Mutating a nanobody against a bacterial cupin

The target is a cupin from Gammaproteobacteria, possibly one domain of a larger protein. Its site combines hydrophobic strand residues, acidic loops and a short helix.

Target sequence: MSIFHPERLPDLELVGYLHRWCVIPRSRGKNQYLHHILSGDEPVFHDHPWDFRSLILSGGYTEMTPEGPVERNPGDVYDKTATDLHYIATVKPDTWTMIFTGPTIRDWGFQIDGQWIAHEAYENRPLTAITRNGYDHDSM

The binder is a nanobody, with this starting sequence: QVQLQESGGGLVQAGGSLRLSCVASGRNIRLHRMVWFRQAPGKERKFVAAIGITDTKYAESVKGRFTISRDNAKNTVHLQMNSLKPEDTAVYYCHSFSTPSDEQYWGKGTQVTVSS

A model of the two together, with the target as the first chain:
């Protein structure tokens, strides 16, 4: 059951994962995104290039944090700073959120084996290193 | 800077087959979800097929006729299109992303024309 029916195609269509509509023109400044979330993230802690506030409009999800899982339900509002680590795990059907971002203030990346790795370096890492760590099947 | 280049389009009669390829450069796609979209003149682009690390998805209109596959060693994704119909006529675009990034990459497209 979907309660949102945007009239136009999403500005970003990441099939099976996330559809985004930019409520105001996207920039390196503040942004406002309407998200239809279809699945969780790769199960590796990551951060962001900006601070943000999330408003859960419908559905909901389990947010994983270093302090443990948090259930996010319709009506919830929460804030993150750019360096806060998380990933979204279980996503309920018909999950819609609004995201209000601050300006881009840093590069972002993943926390792996106690080390922060920039997102481009993470994607280009050798396959052997992934297999040796044992997480390439679980985190992907 | 990731670049995607499609190939394999062309003119084919209904019932025929084509195999599209999308070669990526500038980044290893092994962790990416690779997607084919298509767009007919004057219409919105439409999803065709996707392949992630372990899963595939197909639009209902192509299930059983199209098969997506990947060759990570060649940094390439393929779309095998069988039993082609005139309504499959479109420009086919390769698309790539990985989670949780919001960066996405598009190829320039390859024309597929199916005549009766």
């Amino acid at each position: 059951m979907s309660i949102f029916h945007p009239e136009r195609l999403p500005d970003l269509e990441l099939v099976g994962y996330l559809h985004r509509w930019c409520v105001i023109p996207r920039s390196r400044g503040k942004n406002q995104y309407l998200h239809h979330i279809l699945s969780g993230d790769e199960p590796v802690f990551h951060d962001h290039p900006w601070d943000f506030r999330s408003l859960i409009l419908s559905g909901g999800y389990t947010e994983m944090t270093p302090e443990g899982p948090v259930e996010r339900n319709p009506g919830d509002v929460y804030d993150k700073t750019a360096t806060d680590l998380h990933y979204i795990a279980t996503v309920k059907p018909d999950t819609w959120t609004m995201i209000f971002t601050g300006p881009t203030i840093r590069d972002w990346g993943f926390q792996i084996d106690g080390q922060w790795i920039a997102h481009e370096a993470y994607e280009n890492r050798p396959l052997t290193a992934i297999t040796r760590n044992g997480y390439d099947h679980d985190s992907m | 800077q990731v670049q995607l280049q499609e190939s394999g389009g062309g003119l084919v009669q209904a019932g025929g087959s084509l195999r599209l390829s999308c070669v990526a450069s500038g980044r290893n796609i092994r962790l990416h979800r690779m997607v084919w979209f298509r767009q007919a003149p004057g219409k919105e682009r439409k999803f065709v097929a996707a392949i992630g690390i372990t899963d595939t998805k197909y639009a209902e209109s192509v299930k059983g006729r199209f098969t997506i596959s990947r060759d990570n060693a060649k940094n390439t994704v393929h779309l095998q299109m069988n039993s082609l119909k005139p309504e499959d006529t479109a420009v086919y675009y390769c698309h790539s992303f990985s989670t949780p990034s919001d960066e996405q990459y598009w190829g320039k497209g390859t024309q597929v024309t199916v005549s009766s």

Both chains are numbered sequentially, without an antibody numbering scheme. All structures and effects on binding are computed estimates, untested by experiment. Each mutant is made from the best design so far, the current lead, and compared with it.

The first mutant has aspartate in place of Asn28 and glycine in place of Leu31, both in the binder's CDR1. Asn28 grazes target Glu123 and Asn124, while Leu31 rests on target Tyr122. The pair makes predicted binding much weaker, and no reliable pose emerges. Glycine removes a hydrophobic side chain and aspartate brings negative charge near a glutamate, so either could be responsible.

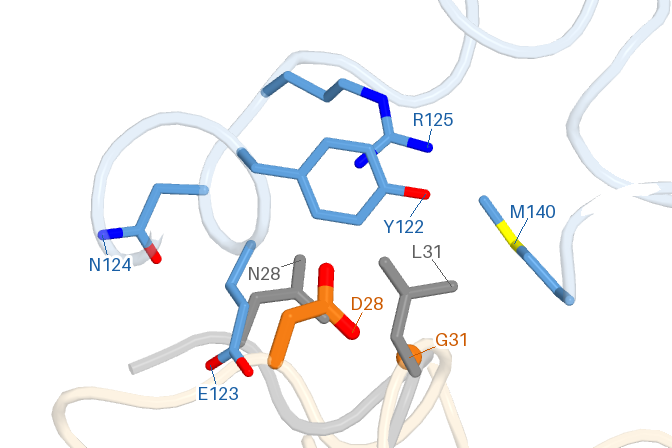
Gly31 and Asp28 are overlaid on the lead's pose near target Tyr122, Glu123 and Asn124, with old side chains gray, new ones orange and target residues blue. Each close-up shows one of several predicted models, with close polar atoms joined by dashes; the discussion ignores those that don't recur across predictions.

The next mutant has alanine in place of Leu31, the partner of target Tyr122, and serine in place of Thr99 in CDR3. Thr99 lies against target Tyr17 and hydrogen-bonds to the backbone of target Glu42. Per the model, these mutations probably impair recognition severely. The binder has no dependable placement. Serine keeps the hydroxyl, but both mutations remove nonpolar bulk beside a tyrosine.

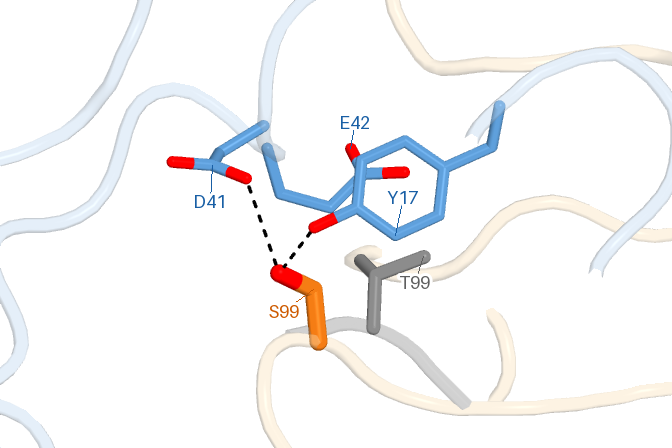
Serine replaces Thr99 beside target Tyr17, Asp41 and Glu42.

Further along CDR3, phenylalanine goes in place of Ser101, which touches target Trp108, and glutamate in place of Asp102, which forms salt bridges with target Arg20 and Arg26. Predicted binding is greatly impaired, and the pose is unresolved. Glutamate preserves the charge, which makes crowding by the phenylalanine ring a plausible cause.

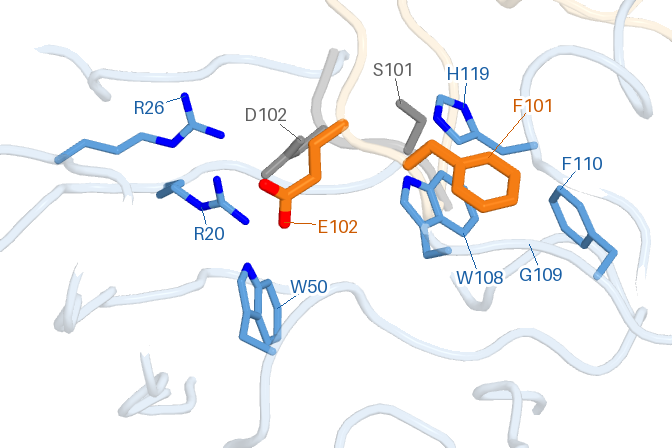
Phe101 and Glu102 are overlaid on the lead's pose near target Arg20, Arg26 and Trp108.

Glutamate in place of Asp102, the partner of those arginines, is now paired with threonine in place of Lys57, a CDR2 residue that brushes target Gly16. This mutant gives roughly equal predicted affinity, and the lead is unchanged. In a shifted pose, Glu102 pairs with target Arg20 but not Arg26, and leans on target Leu12 and Leu14. Thr57 makes no lasting contact. Glutamate thus seems tolerable, strengthening the suspicion against Phe101.

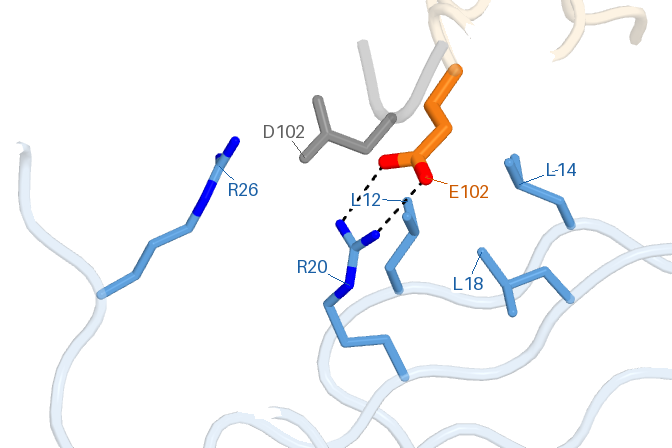
Glutamate replaces Asp102 near target Leu12, Leu14, Arg20 and Arg26.

Another mutant has lysine in place of Arg30, valine in place of Thr99 and glutamine in place of Ser101. CDR1's Arg30 hydrogen-bonds to the backbone of target Arg125 and touches target Leu127, while Thr99 and Ser101 meet target Tyr17, Glu42 and Trp108. Modeled affinity worsens sharply, with no trustworthy pose. Valine resembles threonine in shape but lacks its hydrogen-bonding hydroxyl, one of several possible explanations.

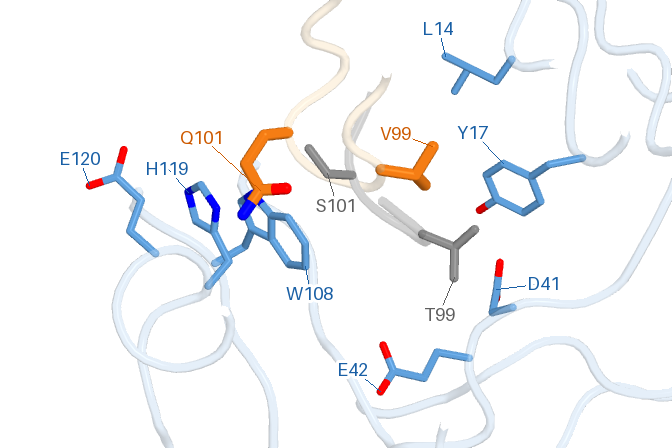
Val99 and Gln101 are overlaid on the lead's pose near target Tyr17, Glu42 and Trp108.

Next come valine in place of Arg30, which reaches target Arg125 and Leu127, and methionine in place of Phe97, a CDR3 residue lying on target Leu14 and Tyr17. Compared with the current lead, they produce far looser predicted binding. The complex is too uncertain to read, but valine lacks arginine's reach and hydrogen bonding, and flexible methionine may fit the hydrophobic patch less well.

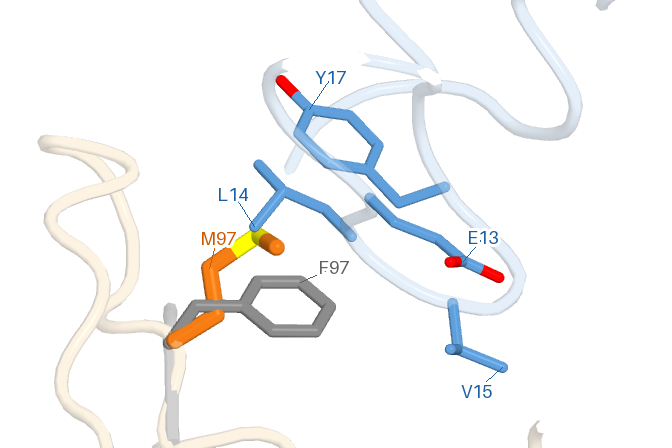
Met97 is overlaid on the lead's pose beside target Leu14 and Tyr17.

The following mutant has methionine in place of Val35 in CDR1, with valine in place of Thr99 and tryptophan in place of Gln104 in CDR3. Val35 touches target Val15, Thr99 meets target Tyr17 and Glu42, and Gln104 touches target Leu12. The combination makes predicted binding much weaker and leaves the pose uncertain. The larger side chains may crowd the target's strand, and the hydroxyl at position 99 is again missing.

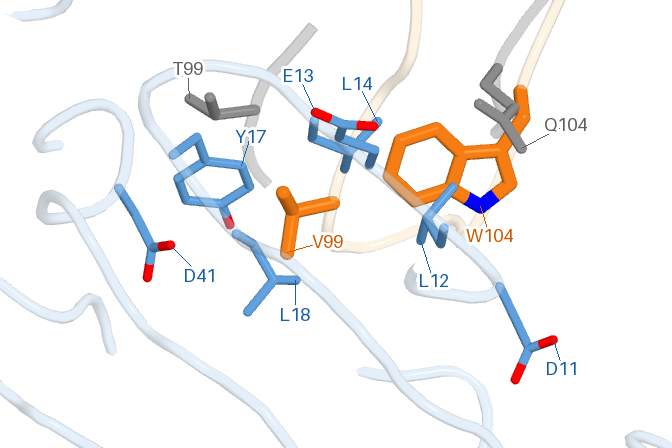
Trp104 and Val99 are overlaid on the lead's pose near target Leu12, Tyr17 and Asp41.

Lysine now goes in place of Thr54, a CDR2 residue without a stable contact, and leucine in place of Ser98, a CDR3 residue hydrogen-bonded to target Glu123. Per the model, the pair probably enhances recognition greatly, and this mutant becomes the current lead. Leu98 nestles against target Phe110 and Glu123, and Lys54 rests on target Pro43. Binder Arg33 also gains a salt bridge with target Glu42. Covering an aromatic surface and adding positive charge near an acidic loop could both help, though their shares cannot be separated.

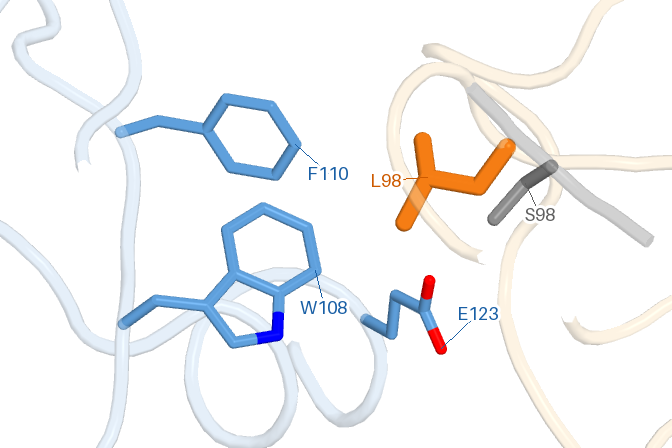
Leucine replaces Ser98 near target Trp108, Phe110 and Glu123.

The next mutant has lysine in place of Gly52, which skims target Glu42 from CDR2, and tyrosine in place of Pro100, which sits against target His46 and Trp108 from CDR3. Predicted binding is severely impaired, with no settled pose. Both positions may lack room for large side chains, and proline may also hold its loop in shape.

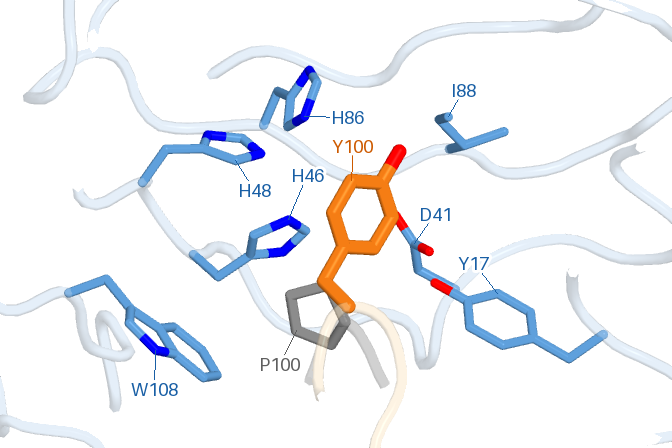
Tyrosine replaces Pro100 near target His46 and Trp108.

Consider phenylalanine in place of Arg30, aspartate in place of Lys54 and tyrosine in place of Asp102. In the current lead, Arg30 meets the target's Leu127 backbone and Asp136, Lys54 touches target Pro43, and Asp102 pairs with target Arg20 and Arg26. The mutant shows a large loss of predicted affinity. The pose shifts, Phe30 only grazes target Tyr122, and Asp54 stays on Pro43. Tyr102 contacts target Leu12, Arg20, Ser139 and Met140 but cannot form salt bridges. These new contacts apparently fail to offset the lost charge pairing, the loss of Arg30 or an acid beside an acidic loop.

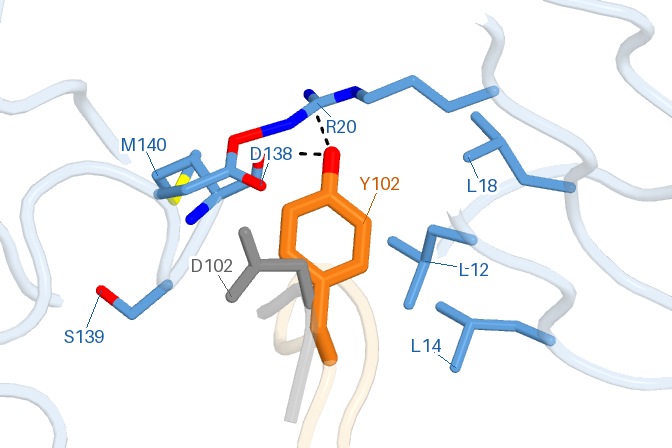
Tyrosine replaces Asp102 near target Leu12, Arg20, Ser139 and Met140.

Another mutant has serine in place of Asn28, which now hydrogen-bonds to the backbone of target Tyr122 and Glu123, and lysine in place of Thr56, a CDR2 residue with no regular partner. Modeled affinity improves, and both mutations join the lead. Yet Ser28 only brushes those residues, and Lys56 finds no stable contact, so neither explains the gain directly. A shift in pose may contribute: binder Pro100 reaches target Phe110 and Met140, and binder Asp55 no longer sits close to the like-charged target Glu42.

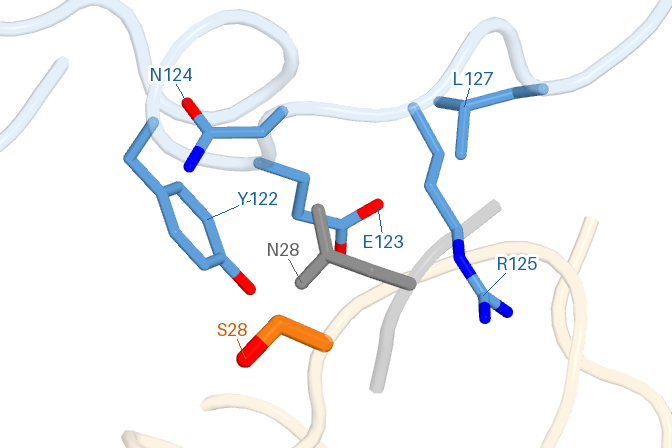
Serine replaces Asn28 near target Tyr122, Glu123 and Asn124.

Methionine then goes in place of Ser28, lightly touching target Tyr122 and Glu123, and asparagine in place of Phe97, lying on target Leu14 and Tyr17. Against the current lead, they produce far looser predicted binding, without a credible pose. A small polar amide probably suits that hydrophobic patch poorly, although methionine's bulk could also interfere.

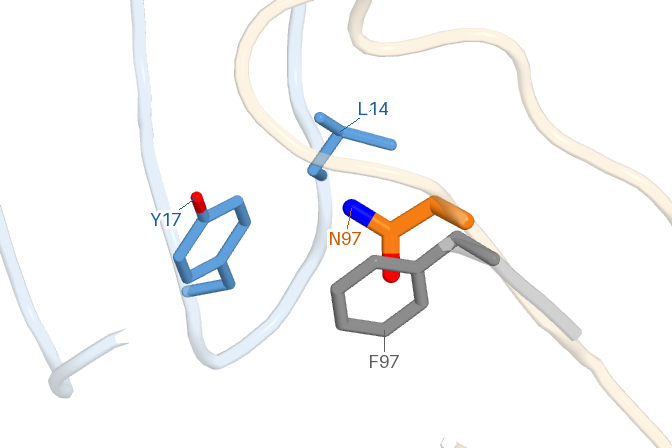
Asn97 is overlaid on the lead's pose beside target Leu14 and Tyr17.

The next mutant has valine in place of Leu31, leucine in place of Phe97 and tyrosine in place of Glu103. Leu31 touches target Phe110 and Tyr122, Phe97 covers target Leu14 and Tyr17, and CDR3's Glu103 hydrogen-bonds to target Ser139. Together they make predicted binding stronger, and all three are carried forward. Val31 meets target Val44 and Tyr122, Leu97 keeps the old partners, and Tyr103 lies along target Arg125, Pro126 and Ala129. The added ring may supply useful packing, but no mutant isolates it. Position 97 evidently need not be aromatic.

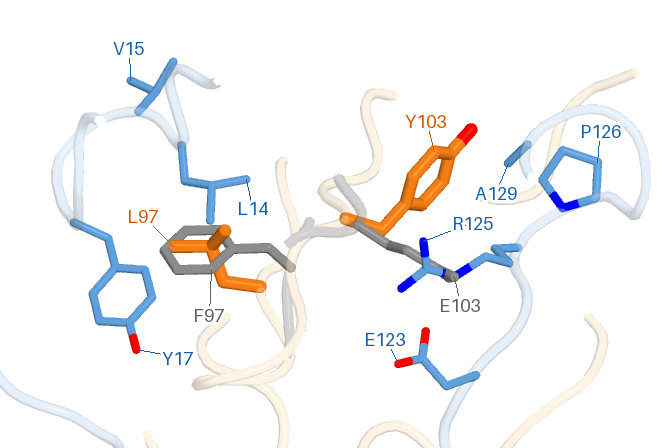
Leu97 and Tyr103 are shown with target Leu14, Tyr17, Arg125, Pro126 and Ala129.

Now serine goes in place of Gly26, valine in place of Ile53 and lysine in place of Leu97. Gly26 in CDR1 skims target Asn124, Ile53 in CDR2 lies along target Glu42, Pro43 and Val44, and Leu97 covers target Leu14 and Tyr17. Per the model, these mutations probably impair recognition severely. No clear pose remains. Placing a charge on the hydrophobic patch is a likely cost, and shortening Ile53 may add to it.

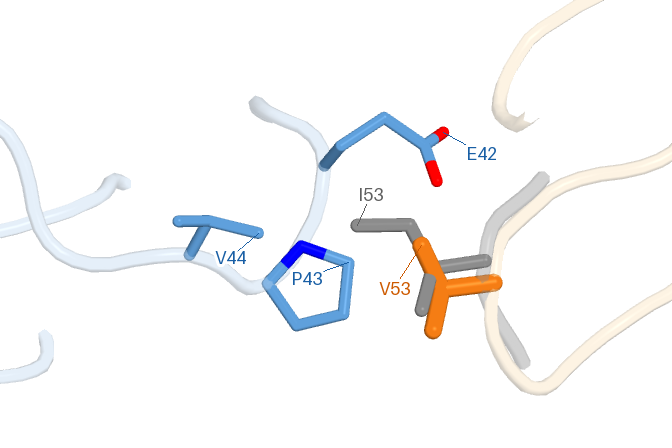
Val53 is overlaid on the lead's pose beside target Glu42, Pro43 and Val44.

The following mutant has proline in place of Arg27 and tyrosine in place of Leu98. CDR1's Arg27 hydrogen-bonds to the backbone of target Glu120 and Glu123, while Leu98 fits among target Phe110, Tyr122 and Glu123. Predicted binding is greatly impaired, and the binder's placement becomes unreliable. Proline cannot donate those hydrogen bonds, and tyrosine may overfill the space that leucine occupies.

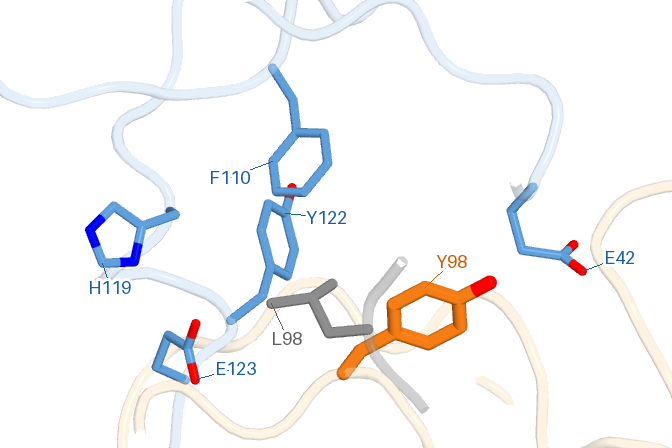
Tyr98 is overlaid on the lead's pose near target Phe110, Tyr122 and Glu123.

Another mutant has proline in place of Val31, glutamate in place of Arg33 and lysine in place of Tyr103. Val31 touches target Val44 and Tyr122, and Tyr103 lies along target Arg125, Pro126 and Ala129. Arg33, in CDR1, hydrogen-bonds to target Ser39 and Gly40 and pairs with target Glu42. The result is a large loss of predicted affinity, with no convincing pose. Glu33 would face Glu42 and Lys103 would face Arg125, so repulsion is plausible, and proline may distort CDR1.

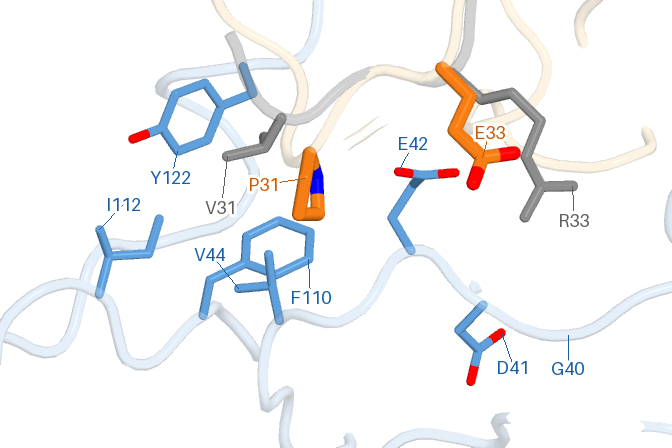
Glu33 and Pro31 are overlaid on the lead's pose near target Glu42, Val44 and Tyr122.

The best design overall therefore carries Ser28, Val31, Lys54, Lys56, Leu97, Leu98 and Tyr103. It is predicted to bind far better than the starting nanobody, with a confidently modeled interface.

Final sequence: QVQLQESGGGLVQAGGSLRLSCVASGRSIRVHRMVWFRQAPGKERKFVAAIGIKDKKYAESVKGRFTISRDNAKNTVHLQMNSLKPEDTAVYYCHSLLTPSDYQYWGKGTQVTVSS

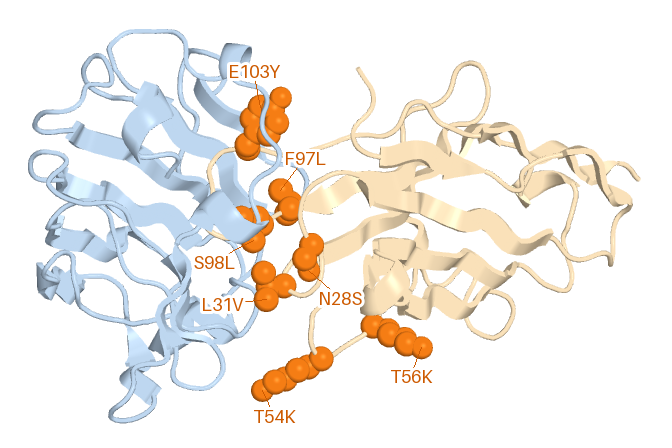
The final complex shows the target in pale blue and the binder in pale orange, with side chains that differ from the start as orange spheres.

The predictions favor moderately sized hydrophobic side chains on this target's nonpolar surfaces: binder Leu97 on target Leu14 and Tyr17, Leu98 on target Phe110, Val31 on target Tyr122, and Ile53 along target Pro43 and Val44. In CDR3 they favor the compact run of Thr99, Pro100 and Ser101 against target Tyr17, His46 and Trp108, with an aromatic ring at binder position 103 over target Pro126.

Around that packing, they favor binder Arg33 opposite target Glu42, lysines in CDR2, and an acid at binder position 102, which finally pairs with target Arg26 and Arg125. Binder Arg27 and Arg30 supply hydrogen bonds around the target's short helix. The predictions argue against polar or charged residues at binder position 97, very small ones at 31, bulky ones at 100 and 101, and acids facing the target's acidic loop. Because every mutant combines mutations, these preferences remain inferences about the individual positions.